The target is a Trm112 family protein from Gemmatimonadota, possibly a single domain of the full protein. Its site consists of a run of strands, the loops beside them and a short stretch of helix.

Target sequence: MHVELLDTLRCPAPHEGSWLVATASRTEGRYLIEGTLGCPVCGAEYAIRDGAAWFGERDAAQGIAGAIKSEDEVTRLAALLGFDERGGLFLLEGTVAAMGEALADVSPARFILHAPPDQTPGHAIIRGAGDLVPLAEGILRGAAISRASGPLAAAAVRALALKGRLVAPADTPVPEGITILARDERNWVGERDAVVSQPVGLTRRR

The starting design is a 79-residue minibinder: QDRPIFIILRARDKEEAREIEDEIEEAYERAKDDDDDDELSPELLFKIVLPIVSRFQKEDEKDDGGGGPSYTVIIRFFV

The predicted pose of the binder on its target:
Amino acid sequence: MHVELLDTLRCPAPHEGSWLVATASRTEGRYLIEGTLGCPVCGAEYAIRDGAAWFGERDAAQGIAGAIKSEDEVTRLAALLGFDERGGLFLLEGTVAAMGEALADVSPARFILHAPPDQTPGHAIIRGAGDLVPLAEGILRGAAISRASGPLAAAAVRALALKGRLVAPADTPVPEGITILARDERNWVGERDAVVSQPVGLTRRR
Amino acid sequence: QDRPIFIILRARDKEEAREIEDEIEEAYERAKDDDDDDELSPELLFKIVLPIVSRFQKEDEKDDGGGGPSYTVIIRFFV
């Protein structure tokens, strides 16, 4: 994993989000290949294995890597996510993460891959997190999930910036804080609302 | 293998980053003296590092510095 992914990672355990300390026993330039992530709040330890951050023992069931070859599918997802020249940070979960390389070819966007198919190339890979999104709140411009999971969708929303887009399967429960922008038989696309944010003490900011 | 081990963590500001680094280095040197001949493992480093980082995070919450950390601290150890 690229060392900069640490800026975005947060402990997924049931406490207020905490930065993770990394120790890397094997690196290649700025990439952490083998090591450990540790939470200073709860003491949980997570593996860095073969350049991926592992938050559990296994991913949810997944398809075969490299199965997505259609230029039309890549173009469709880019449009749903609202790519533009500014780029930004995006989460791709499950089988849609297989399009990450092709999407990077047509956008300055950067991608975090959540439970990608085996052998999916990437510098920012999270595995074993299930329905958790172990990322800082508000850092994503967009997210696309392949599983129709209400908990996963809700977790993705917490990581979305204001006006960030969530692309999900059409039968996915729509989480709080999302206004639907478009829907068809395959997907809905929603946008994170400004007015749904929880009132919190400002002493936690910045 | 004679490869460096990196510890990567975040701090509130540059002054805290220096304090954390100093405490980790001191604690590491004490642990090395007490259990010398023990190889420098990631597990040993976490036993040293996590309590220190946890304490600074708790102090930050009390001091109303809770805007979150903004400095990356990279500490290199050779084993």

All structures and outcomes here come from computational prediction, not measurement, and real binding may differ.

The binder's first strand pairs with the target's backbone at A22 and A24, while its second helix lies across target V21 and the stretch from T36 to P40. Each round alters the baseline, the best design so far, and every substitution is in the binder.

Round 1 makes I74E on the second strand, where the isoleucine has no lasting contact with the target. The substitution is predicted to stabilize the complex and enters the baseline. E74 forms a salt bridge with target R30, and binder V53 reaches target W19, though binder I8 loses side-chain contact with target A22. The gain may come from the charge pair or simply from having a polar residue here.

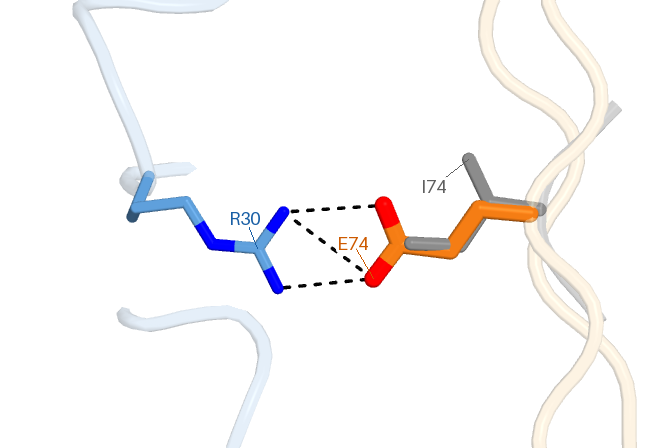
I74E beside target R30, with the old side chain in gray, the new one in orange and target residues in blue. Only one of the repeated predictions is pictured each time, with dashes for its possible hydrogen bonds; the discussion ignores those that don't recur across predictions.

Round 2 tries L50S in the second helix, where the leucine rests against target V21, G38 and P40. The predicted result is a loss of engagement, and the binder can no longer be placed reliably. Serine is probably too small and polar to cover this nonpolar patch.

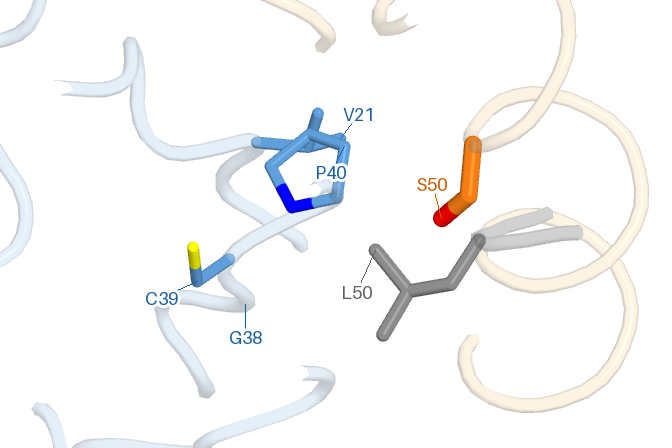
L50S with target V21, G38, C39 and P40.

Round 3 combines I7R+R10K+F46Y. Binder I7 grazes target V21 to T23, binder R10 pairs with target D7 and lies against W19, and binder F46 covers target V21, T23 and T36 to G38. The target is expected to find this a far looser partner. No dependable binding mode emerges. A charge or hydroxyl pushed into the packed surface could be responsible, but the three effects cannot be separated.

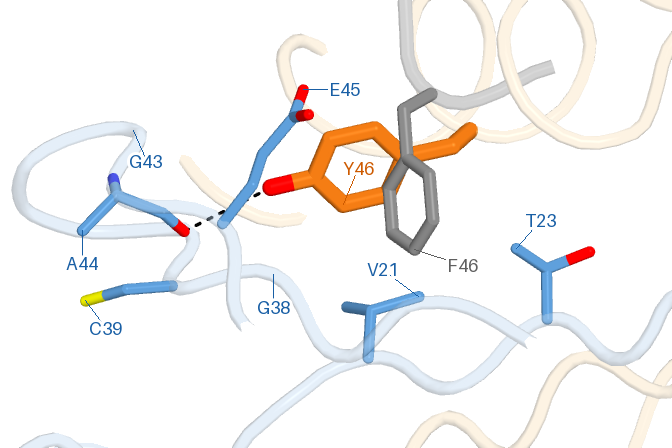
F46Y with target V21, T23, G38 and E45 among the surrounding residues.

Round 4 makes R10E alone, replacing the first-strand arginine that meets target D7 and W19. The computed consequence is weakened binding, with the binder's position uncertain. Glutamate would face the aspartate with a like charge, likely turning attraction into repulsion.

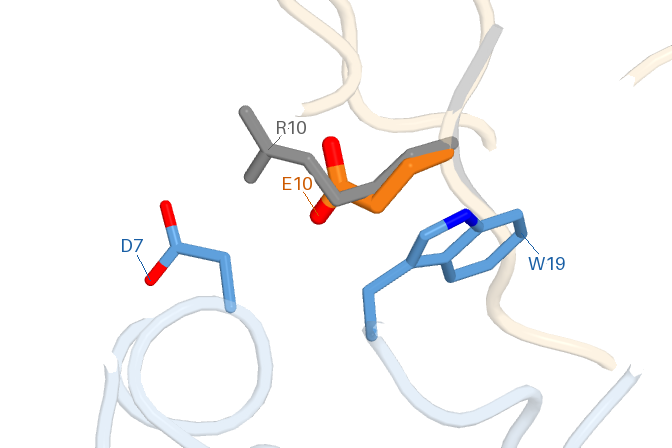
R10E with target D7 and W19.

Round 5 brings F6M+L50A+P69L. Binder F6 makes a backbone hydrogen bond with target A24 and touches T27, binder L50 covers the patch between target V21 and P40, and binder P69, in a loop, touches target W19. Against the baseline, this is predicted to be a poorer binder. Its placement is unresolved. Shortening L50 is a plausible cause, given round 2, though the other substitutions may contribute.

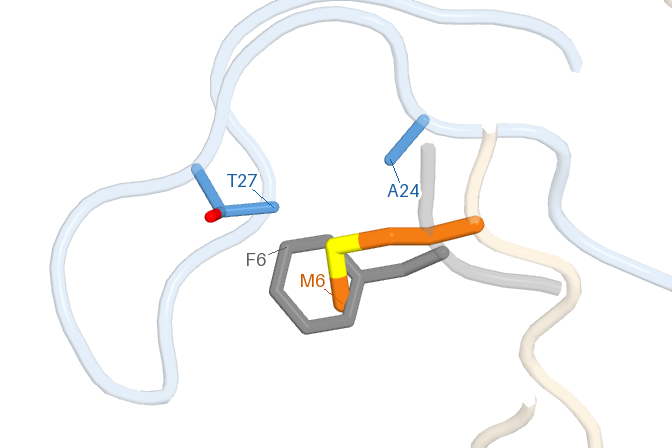
F6M with target A24 and T27.

Round 6 tests F46M in the second helix, where the ring sits on target V21, T23 and T36 to G38. The substitution is predicted to stabilize the complex greatly and is carried forward. Methionine keeps those contacts and adds target A22 and E45. Binder P42 gains a backbone hydrogen bond to target T23 and contact with G35, and binder L50 reaches target G43. A flexible, unbranched side chain probably lets the helix settle closer than a rigid ring allows.

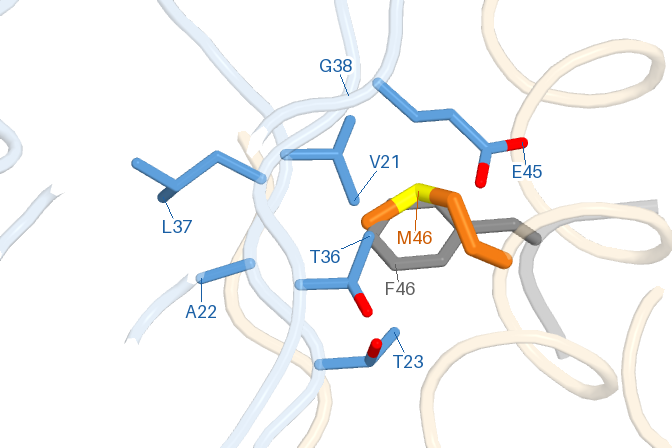
F46M with target V21 to T23, T36 to G38 and E45.

Round 7 makes Q57L further along that helix, where the glutamine touches target P40. Predicted engagement is essentially unchanged, so Q57 stays. Leucine contacts both target W19 and P40, but added nonpolar contact at this edge apparently brings no net benefit.

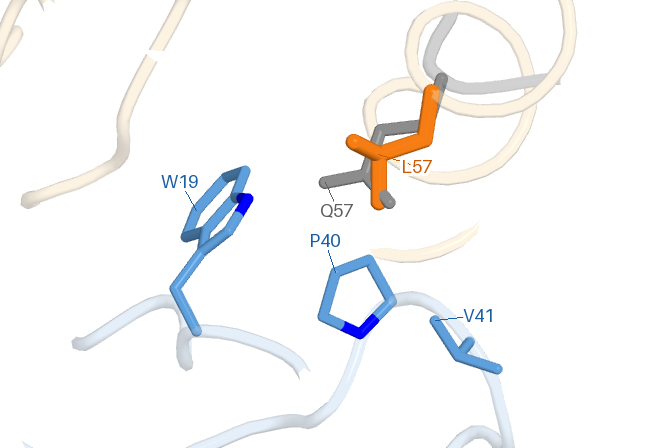
Q57L with target W19, P40 and V41.

Round 8 joins M46W+V49L+Q57V, all in the second helix. Binder M46 is seated among the target's strands, binder V49 just brushes target V21, and binder Q57 touches target P40. The modelled complex is far looser, and no trustworthy arrangement is found. Tryptophan may be too bulky for the space methionine fills, although this round does not isolate it.

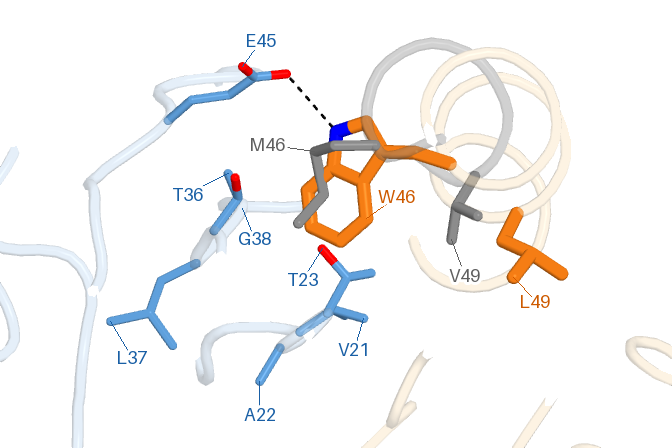
M46W+V49L with target V21 to T23, T36 to G38 and E45.

Round 9 tries I5T on the first strand, where the isoleucine leans on target S25. The predicted consequence is greatly weakened binding. Threonine only skims target A24, and binder P42 loses its packing against target T23, although binder F6 gains contact with target A24. These modest shifts do not fully explain so large a drop; isoleucine may help hold the strand and neighboring helix in place.

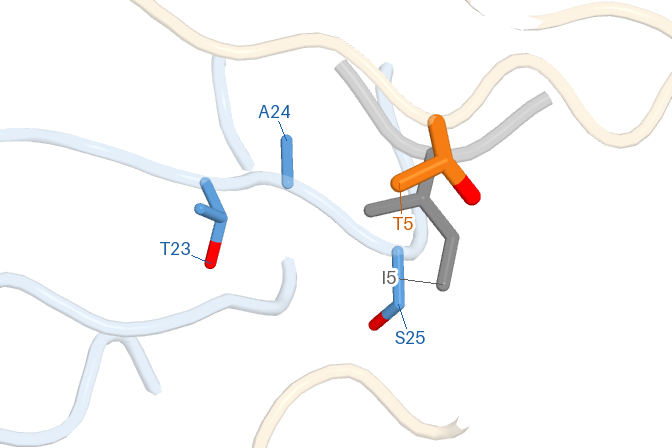
I5T with target T23, A24 and S25.

Round 10 makes E74Q, replacing the glutamate paired with target R30. The binder is predicted to be about as good as the baseline, which keeps E74. Glutamine makes no persistent target contact, and binder I8 loses target V3. The salt bridge thus seems dispensable here, and the gain in round 1 may owe more to replacing isoleucine with a polar residue.

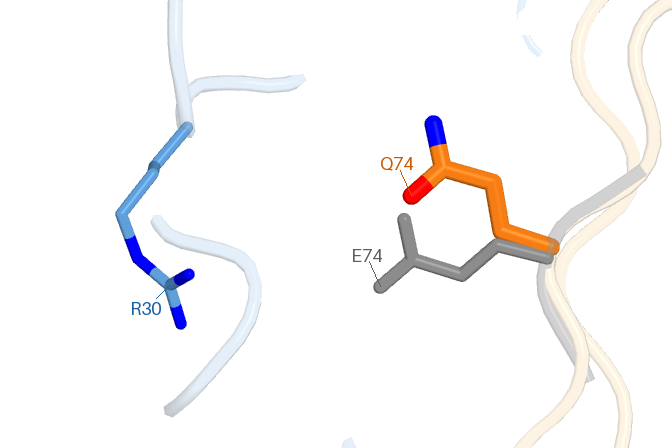
E74Q with target R30.

Round 11 combines F6Y+E43R+E74D. Binder F6 meets target A24 and T27, binder E43 in the second helix grazes target T36, and binder E74 pairs with target R30. The set leaves the complex's predicted stability about the same and is not adopted. Tyrosine keeps the phenylalanine's contacts, R43 forms a salt bridge with target E45, and the shorter D74 loses R30. The changes may offset one another, or each may matter little.

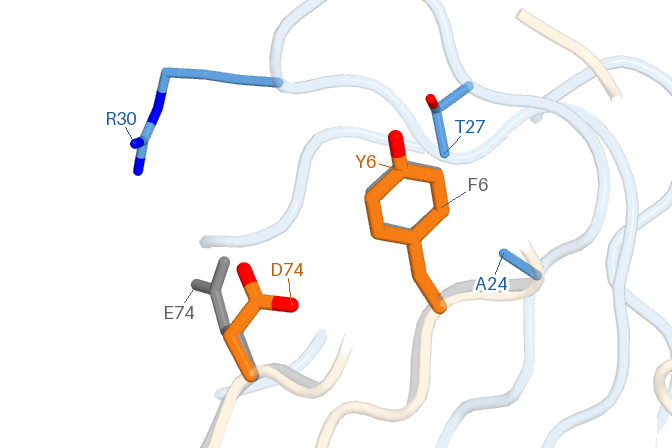
F6Y+E74D with target A24, T27 and R30.

Round 12 introduces R3H+P42F+V49A. Binder R3, in a loop, lightly touches target S25 and R26. Binder P42 bonds through its backbone to target T23 and nestles against T23, S25 and G35, while binder V49 brushes target V21. The predicted loss of engagement is large. H3 and A49 make no steady contact, F42 touches target S25, G35 and T36 but gives up T23, and binder L50 loses target C39. The larger ring may displace the helix, though its share of the loss is unknown.

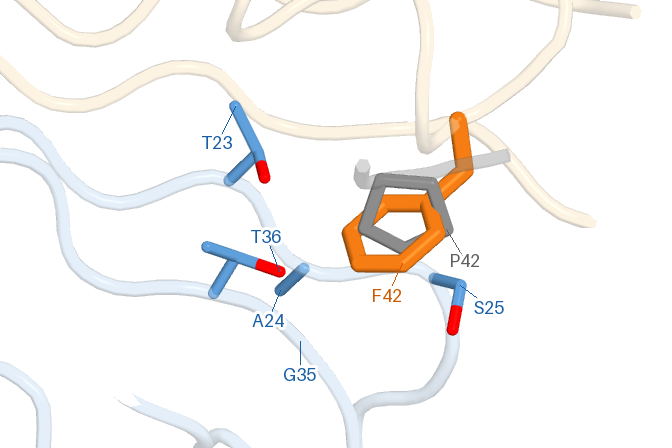
P42F with target T23, A24, S25, G35 and T36.

Round 13 tests K47Y in the second helix, where the lysine makes only glancing contact with target E45. The target is expected to find this a looser partner. Tyrosine has no stable contact with it. Even a loosely held positive charge may be useful near that glutamate.

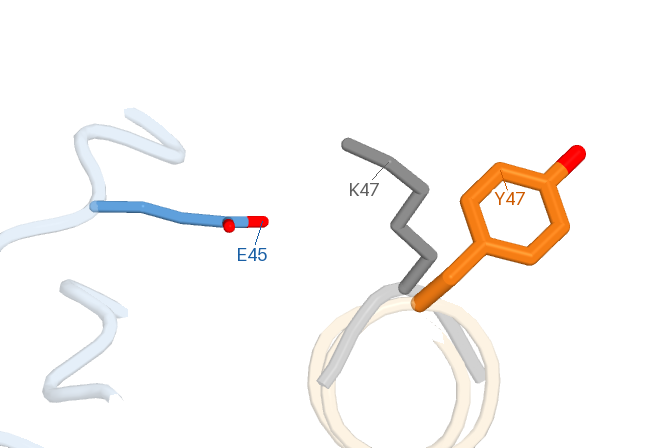
K47Y with target E45.

Round 14 makes L50P, where the leucine now spans target V21, G38 to P40 and G43. The computed consequence is severely weakened binding, with no reliable placement. Proline gives up the leucine's reach, as serine does, and probably also distorts the helix because it lacks a backbone amide hydrogen.

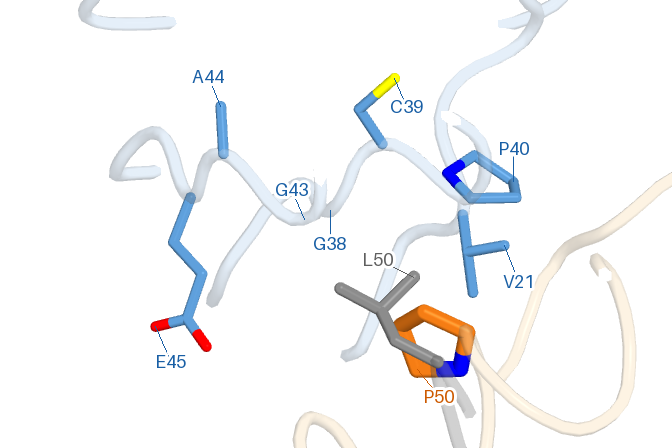
L50P with target V21, G38 to P40 and G43 to E45.

Round 15 alters the first strand with I5E+F6Y+L9M. These binder residues touch target S25, A24 and T27, and V21, respectively. Against the baseline, the result is predicted to be a much poorer binder. E5 only skims target A24 and S25, while Y6 adds target L32 and M9 touches both target W19 and V21. Losing I5 is the likeliest cause, since I5T alone is costly and F6Y appears in a neutral set, but L9M is never tested alone.

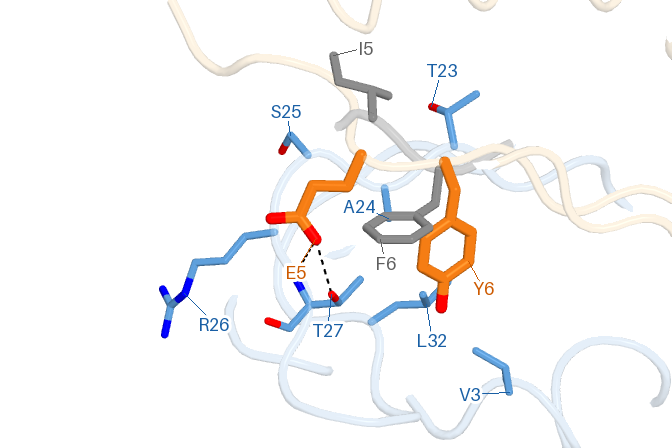
I5E+F6Y with target A24, S25, T27 and L32 among the nearby residues.

Round 16 puts E43Q+M46N+V53K into the second helix. Binder E43 grazes target T36, binder M46 fills its seat among the strands, and binder V53 contacts target V21 and P40. The set is predicted to destabilize the complex sharply, leaving the binding mode undefined. Polar and charged groups at 46 and 53 probably suit this nonpolar surface poorly, though neither can be singled out.

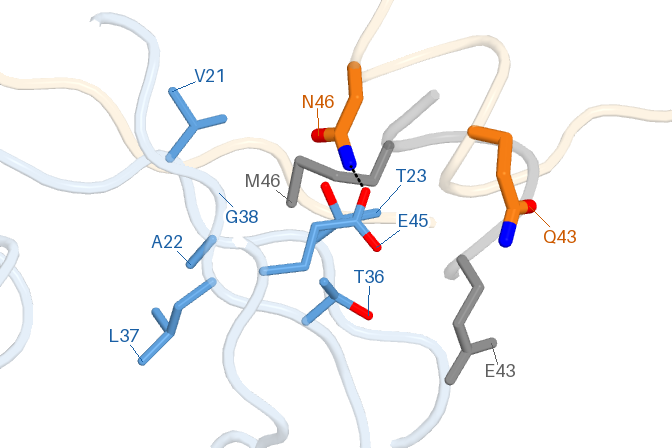
E43Q+M46N with target V21 to T23, T36 to G38 and E45.

Round 17 combines F6L+G68V+T72K. Binder F6 bonds to target A24 and touches T27, whereas binder G68 in the loop and T72 on the second strand have no lasting target contact. Predicted engagement improves, and all three enter the baseline. L6 keeps the backbone bond but loses T27, V68 lies against target W19, and K72 forms a salt bridge with target D7. An unfavorable approach between binder R10 and the target's own R10 also disappears. The new contacts plausibly help, but the credit belongs to the set.

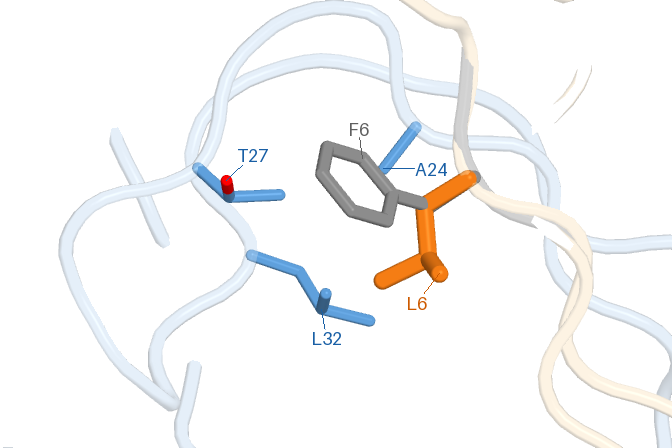
F6L with target A24, T27 and L32.

Round 18 tries R10P+P42E+Y71R. Binder R10 meets target D7 and W19, binder P42 sits against target T23, S25 and G35, and binder Y71 on the second strand has no regular target contact. The modelled partnership is looser. P10 keeps W19 but loses D7, E42 hydrogen-bonds to target S25 but loses T23 and G35, and R71 just brushes W19. Binder L9, V53 and Q57 lose their contacts with W19, while binder K72 gains one and Q57 touches target P40. The lost anchors probably outweigh these additions.

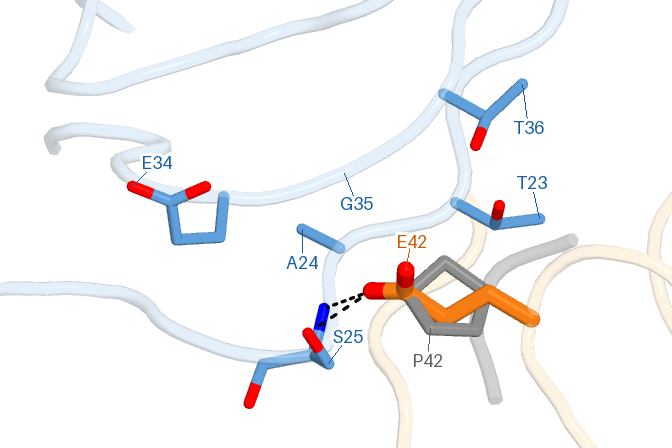
P42E with target T23, S25, G35 and neighboring residues.

The best design comes from round 17 and carries F6L+F46M+G68V+T72K+I74E. It is predicted to bind far better than the start, with a confidently modelled interface.

Final sequence: QDRPILIILRARDKEEAREIEDEIEEAYERAKDDDDDDELSPELLMKIVLPIVSRFQKEDEKDDGGGVPSYKVEIRFFV

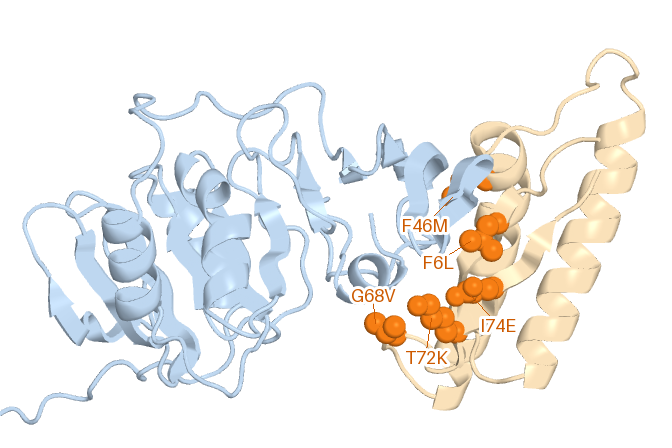
The whole final complex, with the target in pale blue, the binder in pale orange and side chains that differ from the start as orange spheres.

For this target, the predictions favor a strand paired with its backbone and a helix laid over its nonpolar patch. On the strand, binder positions 6 and 8 bond to target A24 and A22. Position 6 accepts aromatic or aliphatic side chains, I8 covers target V3, L6 and L32, and position 5 favors isoleucine over polar replacements. On the helix, the predictions favor flexible methionine at binder position 46 and leucine at 50, supported by compact P42 and nonpolar V53. Binder L9, V53, V68 and P69 gather around target W19.

At the rim, the favored design sets binder R10 and K72 against target D7, and binder K47 against target E45. Position 74 seems to need polarity more than a salt bridge, and leucine at 57 adds nothing. The predictions argue against an acid at binder position 10, serine or proline at 50, and tyrosine at 47. Less certainly, since the evidence comes from combined substitutions, they also disfavor replacing P42, placing bulky or polar residues at 46, and putting a charge at 53.